The target was bacterial stage V sporulation protein S.

Target sequence: MDLIKVSATSRTSAVAGAIAGIFRERQSVNVQAIGASAVNQAVKALALARNYLAEDGYDVVGIPEFVDVEIDGNIRTAIRITVVQR

Starting antibody Fv, numbered sequentially along each chain: VH: EVQLVESGGGVVQPGGSLRLSCVASGFTFSDNSMNWVRQAPGKGLEWVAFVSGRNNLKYYAESVRGRFTISRDDSKNTVFLQMDSLRPEDTAIYYCAKKRGYISGYSYPIAFAHWGQGTLVTVSS VL: QSALTQPASVSGSPGQSITISCTGTTSAILSMDVVSWYQQHPGKAPKAIIFDASKRPSGISNRFSGSKFGNTASLTISGLQAEDEADYYCAAVGGNARTLFGGGTKVTVL

A model of the two together, with the target as the first chain:
């Protein structure tokens, strides 16, 4: 399972490139973020990645869900977006 | 060398139709998206339509959605723009444009690296 | 009113440097990291001179440089020459996979 973790300081264009690169190879990718600012960056990156993947003829969508993750012994709630072709 | 040659422009009354063509050479046409970008007299550039190289994915500017149709014939290295229900505000030079190819270490192809010389469409009564 | 704001005109004397700004003015602009710049002489098709904010295509003089700071991209022309007199457009991606152009800047060489 390919997972891209996004932070509040992640560059949208870099995340979009990673999304597009993994999707081109595996036809699926997960994008994960914790907190409002990181989620904003993840969603913007996906929007840009749609432009990138259109060049390859893909029309992708993201499916968000809540997931619990353990970080340094603590449970945090993240948003995980599954990117698939539609 | 990449070459793009537009044709099919002309004068037409409002409500009329025109079909533009752009013949491409110097690259693998079927692997590359193609775009139309227009420029009204004395105005700036406006992206109009996109078609992907694979899977025939199409996008349109809101100003032309439902009236214009982009298509391609890979056997003839040609992209088309069918323009229906033309309005005076569609008067412009229409450019065929190709984005740059992928270059390692760069973002995906967004910039229009190659442009034709354009074909003029005039919509007036 | 474009999603990208450029000054209507900029002028300079031969040999000087000028800078053209391009500022994202709506939330529809996804990233200024992927801004491109185009030069257009009268009666000619546009020509790409900068992509990815700062990269030059092959054959473009190093007198043209691009940069980005915050929500503003900039094109700088150093050693201004008469042939640089043209219209200059920035472009970026907006939401819903759109390409958005700035309104254009006329450069005049005095």
């Amino acid at each position: 399972m390919d997972l891209i973790k996004v932070s509040a300081t992640s560059r949208t264009s870099a995340v979009a490139g990673a999304i597009a690169g993994i999707f081109r190879e595996r036809q699926s990718v997960n994008v994960q973020a914790i907190g409002a600012s990181a989620v904003n960056q993840a969603v913007k990156a996906l929007a840009l990645a749609r432009n990138y993947l259109a060049e390859d003829g893909y029309d992708v969508v993201g499916i968000p869900e809540f997931v619990d993750v353990e970080i340094d012994g603590n449970i945090r709630t993240a948003i995980r977006i599954t990117v698939v072709q539609r | 060398e990449v070459q793009l040659v537009e044709s099919g422009g002309g004068v037409v009354q409002p409500g009329g139709s025109l079909r533009l063509s752009c013949v491409a050479s110097g690259f693998t046409f079927s692997d590359n998206s193609m775009n139309w970008v227009r420029q009204a007299p004395g105005k700036g550039l406006e992206w109009v339509a996109f078609v992907s190289g694979r899977n025939n994915l199409k996008y349109y500017a809101e100003s032309v959605r439902g009236r214009f149709t982009i298509s391609r014939d890979d056997s003839k290295n040609t992209v088309f723009l069918q323009m229906d229900s033309l309005r005076p505000e569609d008067t412009a030079i229409y450019y065929c444009a190709k984005k740059r190819g992928y270059i390692s270490g760069y973002s995906y192809p967004i910039a229009f690296a190659h442009w034709g010389q354009g074909t003029l469409v005039t919509v007036s009564s | 009113q474009s999603a990208l704001t450029q000054p209507a005109s900029v002028s300079g004397s031969p040999g000087q440097s000028i800078t053209i700004s391009c500022t994202g003015t709506t939330s529809a602009i996804l990233s200024m990291d992927v801004v491109s710049w185009y030069q257009q002489h009268p009666g000619k098709a546009p020509k790409a001179i900068i992509f990815d904010a700062s990269k030059r295509p092959s054959g473009i003089s190093n007198r043209f440089s691009g940069s980005k700071f915050g929500n503003t991209a900039s094109l700088t022309i150093s050693g201004l020459q008469a042939e640089d007199e043209a219209d200059y457009y920035c472009a970026a991606v907006g939401g819903n996979a759109r390409t958005l152009f700035g309104g254009g800047t006329k450069v005049t060489v005095l």

All structures and changes in binding described here were computational predictions, and none was checked by experiment.

## Trial 1: Two phenylalanines

Heavy L57F + heavy Y108F was predicted to weaken binding greatly. In the starting design, heavy Leu57 in CDR-H2 lay against target Ala54, Gly57 and Asp59, and heavy Tyr108 in CDR-H3 against target Gly17 and Tyr52. The variant could not be placed reliably, so it was unclear whether the bulkier ring or the missing hydroxyl mattered more.

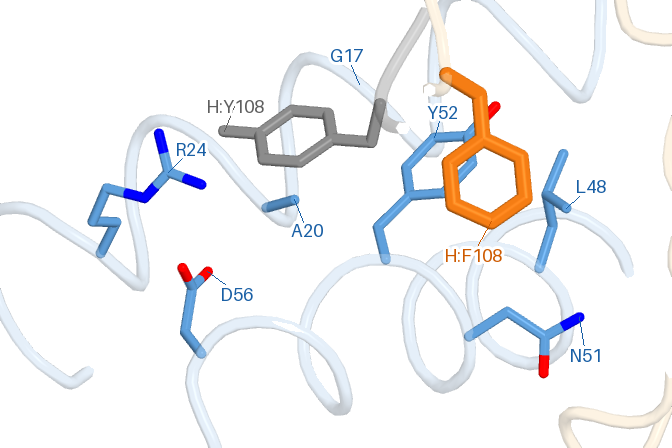
Heavy Y108F near target Gly17 and Tyr52, with the variant overlaid on the earlier pose (old side chain gray, new one orange, target residues blue). Each close-up shows one of several predicted models, with close polar atoms joined by dashes; some don't hold up in repeat predictions, and the text doesn't count them.

## Trial 2: Amides in both chains

Predicted binding weakened with heavy F50N + light A97Q. Heavy Phe50 in CDR-H2 had covered target Ala54 and Glu55, while light Ala97 in CDR-L3 had rested on target Asn51 and hydrogen-bonded to it through its own backbone. Removing an aromatic ring from this helical surface may have cost packing, but no dependable pose emerged to show it.

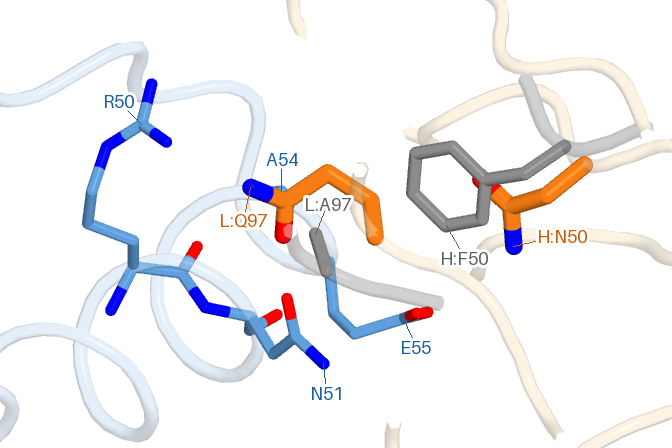
Heavy F50N + light A97Q with target Arg50, Asn51, Ala54 and Glu55.

## Trial 3: Proline in CDR-H3

Heavy S107P was predicted to strengthen binding, and the variant became the parent sequence. Serine and proline alike only grazed target Tyr52, so the contacts did not explain the gain. A less polar side chain, or a more restricted backbone, may have suited this loop.

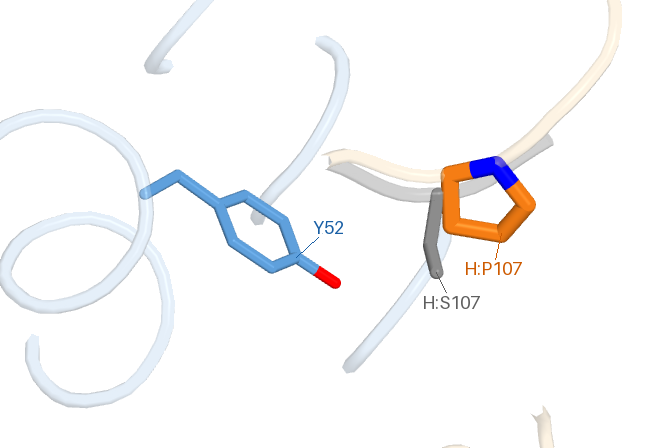
Heavy S107P beside target Tyr52.

## Trial 4: CDR-H2 and CDR-L1

The pair heavy N55S + light S31R weakened predicted binding. Heavy Asn55 had touched target Gly57, in a loop, and hydrogen-bonded to its backbone, while light Ser31 had sat against target Thr12. Serine has less reach than asparagine, and arginine adds bulk and positive charge, but the variant's position was too uncertain to support either explanation.

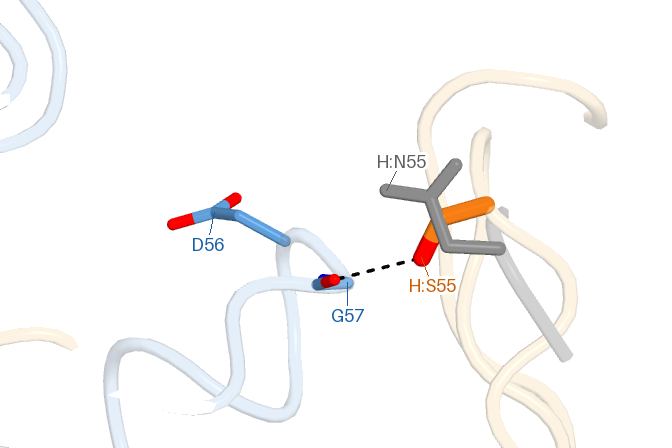
Heavy N55S near target Asp56 and Gly57.

## Trial 5: CDR-H1 and CDR-H2

Heavy S33G + heavy N55V was predicted to weaken binding. Glycine gave up the hydrogen bond from heavy Ser33 to target Glu55. Heavy Val55 still touched target Gly57 but had no amide to bond with its backbone. Light Asp33 also lost its hold on target Ser13, so several missing polar contacts could have contributed.

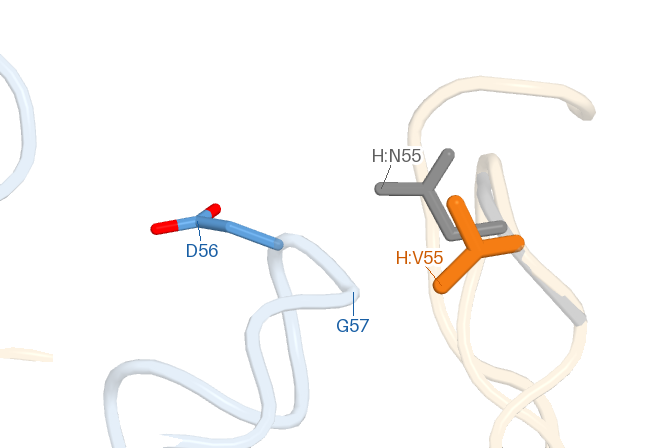
Heavy N55V near target Asp56 and Gly57.

## Trial 6: Proline in CDR-L3

Light A97P left predicted binding essentially unchanged and was not kept. Proline, which has no backbone NH, lost the hydrogen bond to target Asn51 and only brushed that residue and target Ala54. New packing between light Asn96 and target Arg50 may have compensated.

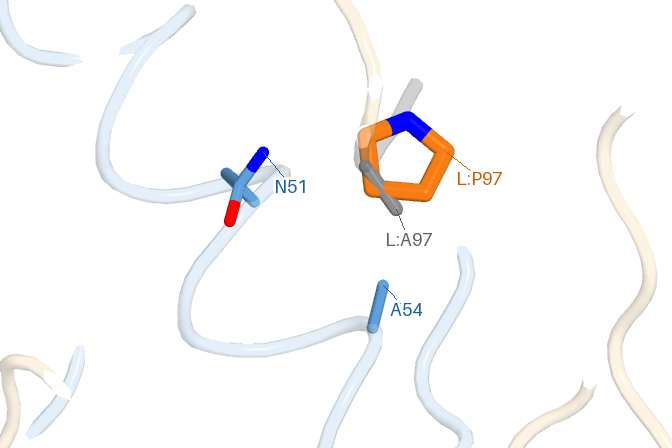
Light A97P with target Asn51 and Ala54.

## Trial 7: The CDR-H2 aromatics

A large weakening of binding was predicted for heavy F50I + heavy Y59R. The substitutions removed the ring that lay on target Ala54 and Glu55, along with the tyrosine that hydrogen-bonded to target Asp59. Arginine can pair with aspartate in principle, but there was no reliable pose in which to judge this.

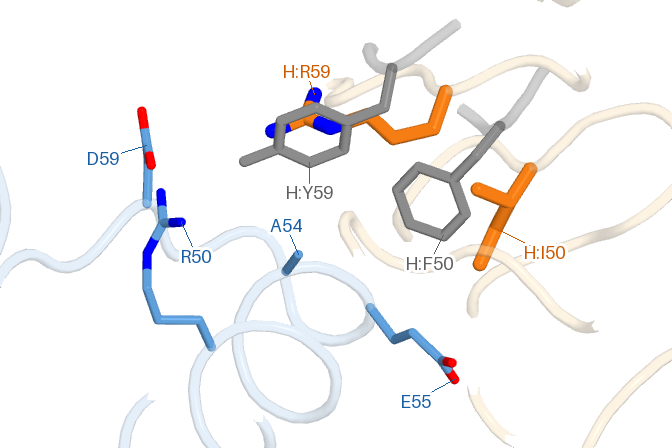
Heavy F50I + heavy Y59R with target Ala54, Glu55 and Asp59.

## Trial 8: CDR-H2 and CDR-L3

Together, heavy G53P + light A97N were predicted to strengthen binding, and both entered the parent sequence. Where heavy Gly53 had scarcely reached target Glu55, proline fitted against target Glu55, Asp56 and Gly57. Light Asn97 kept the backbone hydrogen bond to target Asn51, packed against that residue, and used its amide to bond with the target's Asn51 backbone and Glu55.

Nearby, heavy Asn56 took over the bond to the target Gly57 backbone as heavy Asn55 and Leu57 lost contact there, and the light Asn96 backbone gained a bond to target Asn51. Both larger side chains plausibly filled unused space, though neither was tested alone.

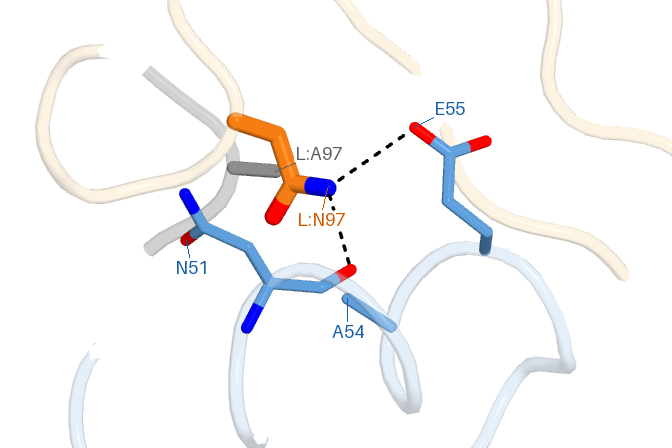
Light A97N with target Asn51, Ala54 and Glu55.

## Trial 9: Valine in CDR-H3

Heavy P107V made no appreciable difference to predicted binding, so proline stayed. Valine sat more fully against target Tyr52 without any benefit, which suggested that either small nonpolar residue would serve.

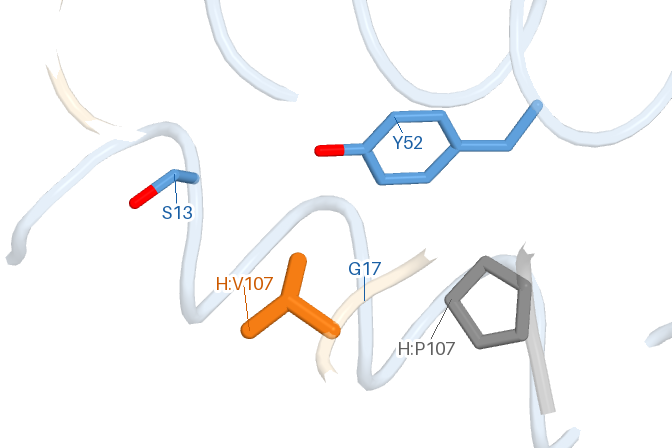
Heavy P107V near target Ser13, Gly17 and Tyr52, with the old binder overlaid on the new pose.

## Trial 10: Tryptophan and valine in CDR-H2

Binding was predicted to weaken with heavy F50W + heavy P53V. Tryptophan stayed against target Ala54 but traded packing on target Glu55 for a hydrogen bond. Valine only skimmed target Glu55 and Gly57, and heavy Lys99 also stopped packing against target Glu55. Looser enclosure of that glutamate may have outweighed the new bond.

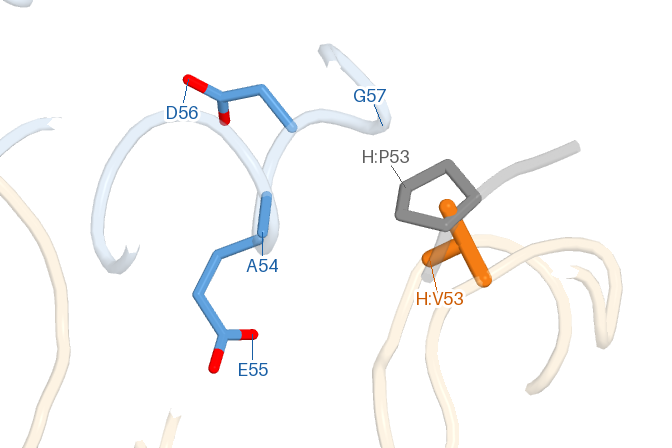
Heavy P53V with target Glu55, Asp56 and Gly57.

## Trial 11: CDR-H1 and CDR-L1

Heavy S33G + light D33I weakened computed binding. Glycine again lost the hydrogen bond to target Glu55. Light Asp33 had formed a salt bridge with target Arg11 and a hydrogen bond with target Ser13, whereas isoleucine leaned on target Thr12 and Lys44.

Target Arg11 paired with light Asp52 instead, but also came near the like charge of light Lys55, and some CDR-L3 bonds to target Asn51 disappeared. The new contacts apparently did not repay these polar losses.

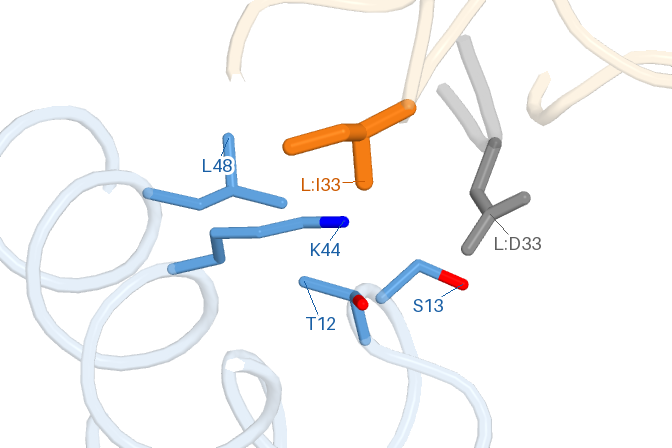
Light D33I near target Thr12, Ser13 and Lys44, with the old binder overlaid on the new pose.

## Trial 12: Two asparagines

For heavy S52N + light D33N, the prediction was weaker binding. Heavy Asn52 reached the backbone of target Ala54 with a hydrogen bond that serine had lacked, but neighboring CDR-H2 contacts with target Ala54, Asp56 and Gly57 were lost. Neutral light Asn33 could not form the salt bridge to target Arg11 and hardly met target Ser13. Either substitution could have been responsible.

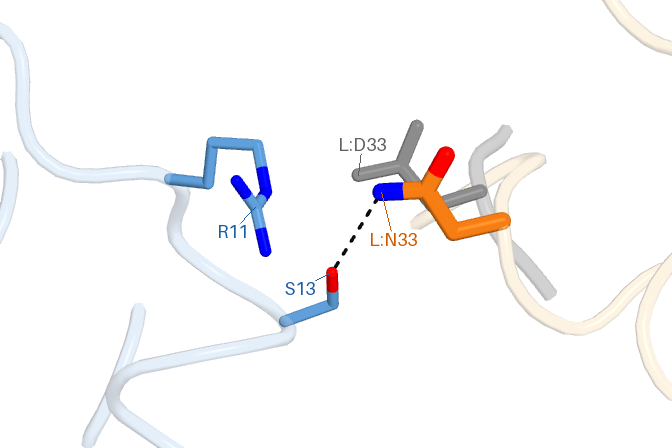
Light D33N with target Arg11 and Ser13.

## Trial 13: CDR-H3 and CDR-L3

Heavy I110L + light G94S was predicted to strengthen binding and was carried into the parent sequence. Leucine retained isoleucine's contact with target Tyr52 and also reached target Glu55. Light Ser94 preserved glycine's backbone hydrogen bond to target Asn51, while light Asn96 gained one to target Arg50. Leucine's different branching may have fitted the helix better, or serine may have steadied CDR-L3.

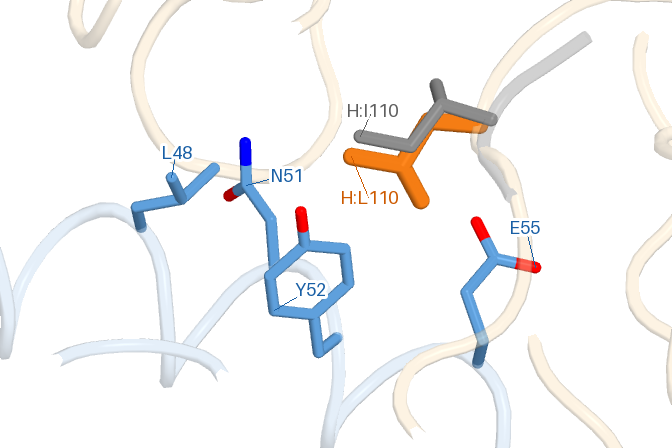
Heavy I110L with target Leu48, Asn51, Tyr52 and Glu55.

## Trial 14: Two glutamates

With heavy K58E + light D33E, predicted binding stayed about level, and the parent sequence was retained. Neither residue at heavy position 58 made lasting contact with the target. Light Glu33 lost the salt bridge to target Arg11 but kept the contacts with target Ser13 and added a bond to its backbone, perhaps an even trade.

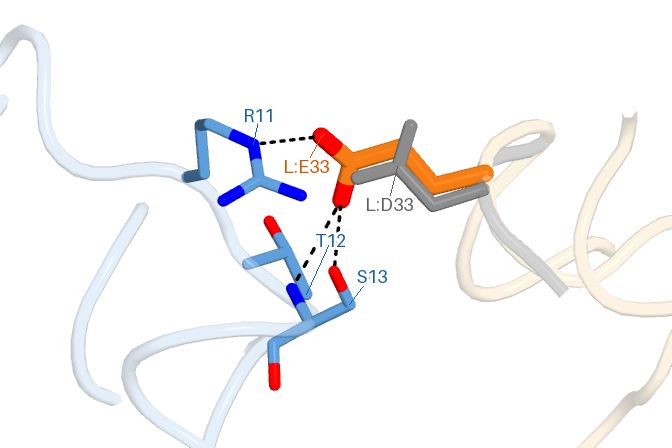
Light D33E with target Arg11, Thr12 and Ser13.

## Trial 15: Leucine in CDR-H2

On its own, heavy S52L was predicted to weaken binding sharply. Serine had made only glancing contact with target Ala54 and Gly57, and the variant yielded no trustworthy pose. Leucine may have crowded the loop, although the contacts could not establish this.

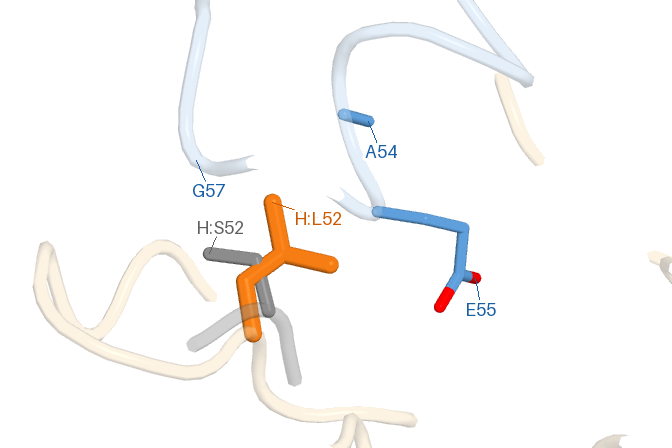
Heavy S52L near target Ala54, Glu55 and Gly57.

## Final design and target preferences

The best design came from trial 13 and carried heavy G53P + S107P + I110L and light G94S + A97N. It was predicted to bind far more strongly than the starting design, with moderate confidence in the modelled interface.

Final sequence: VH: EVQLVESGGGVVQPGGSLRLSCVASGFTFSDNSMNWVRQAPGKGLEWVAFVSPRNNLKYYAESVRGRFTISRDDSKNTVFLQMDSLRPEDTAIYYCAKKRGYISGYPYPLAFAHWGQGTLVTVSS VL: QSALTQPASVSGSPGQSITISCTGTTSAILSMDVVSWYQQHPGKAPKAIIFDASKRPSGISNRFSGSKFGNTASLTISGLQAEDEADYYCAAVSGNNRTLFGGGTKVTVL

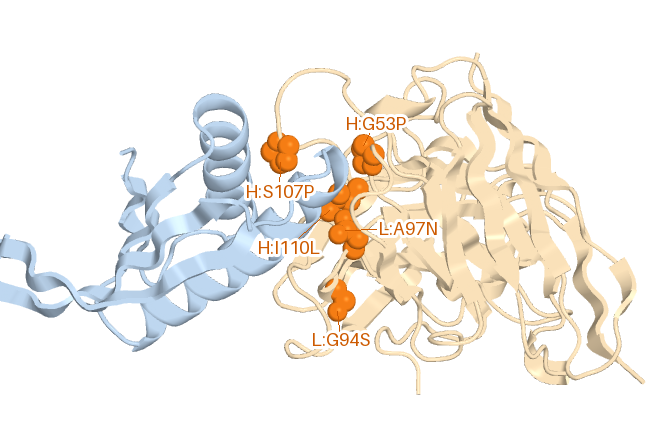
The final complex, with the target pale blue, the binder pale orange and side chains that differ from the start as orange spheres.

The predictions favored surrounding target Glu55 with both polar partners and close packing. Heavy Lys99 supplied a positive charge, heavy Ser33 and light Asn97 supplied hydrogen bonds, and heavy Phe50, Pro53 and Leu110 supplied nonpolar surface. Along the same helix, they favored proline or valine at heavy position 107 beside target Tyr52, and hydrogen bonds from light Ser94, Asn96 and Asn97 to the patch at target Arg50 and Asn51. At light position 33, they favored an acidic side chain able to bond with target Ser13.

The clearest substitution to avoid was leucine in place of the small heavy Ser52. On the less certain evidence of paired substitutions, the predictions also disfavored replacing heavy Phe50, reducing heavy Ser33 to glycine, and removing the negative charge at light position 33.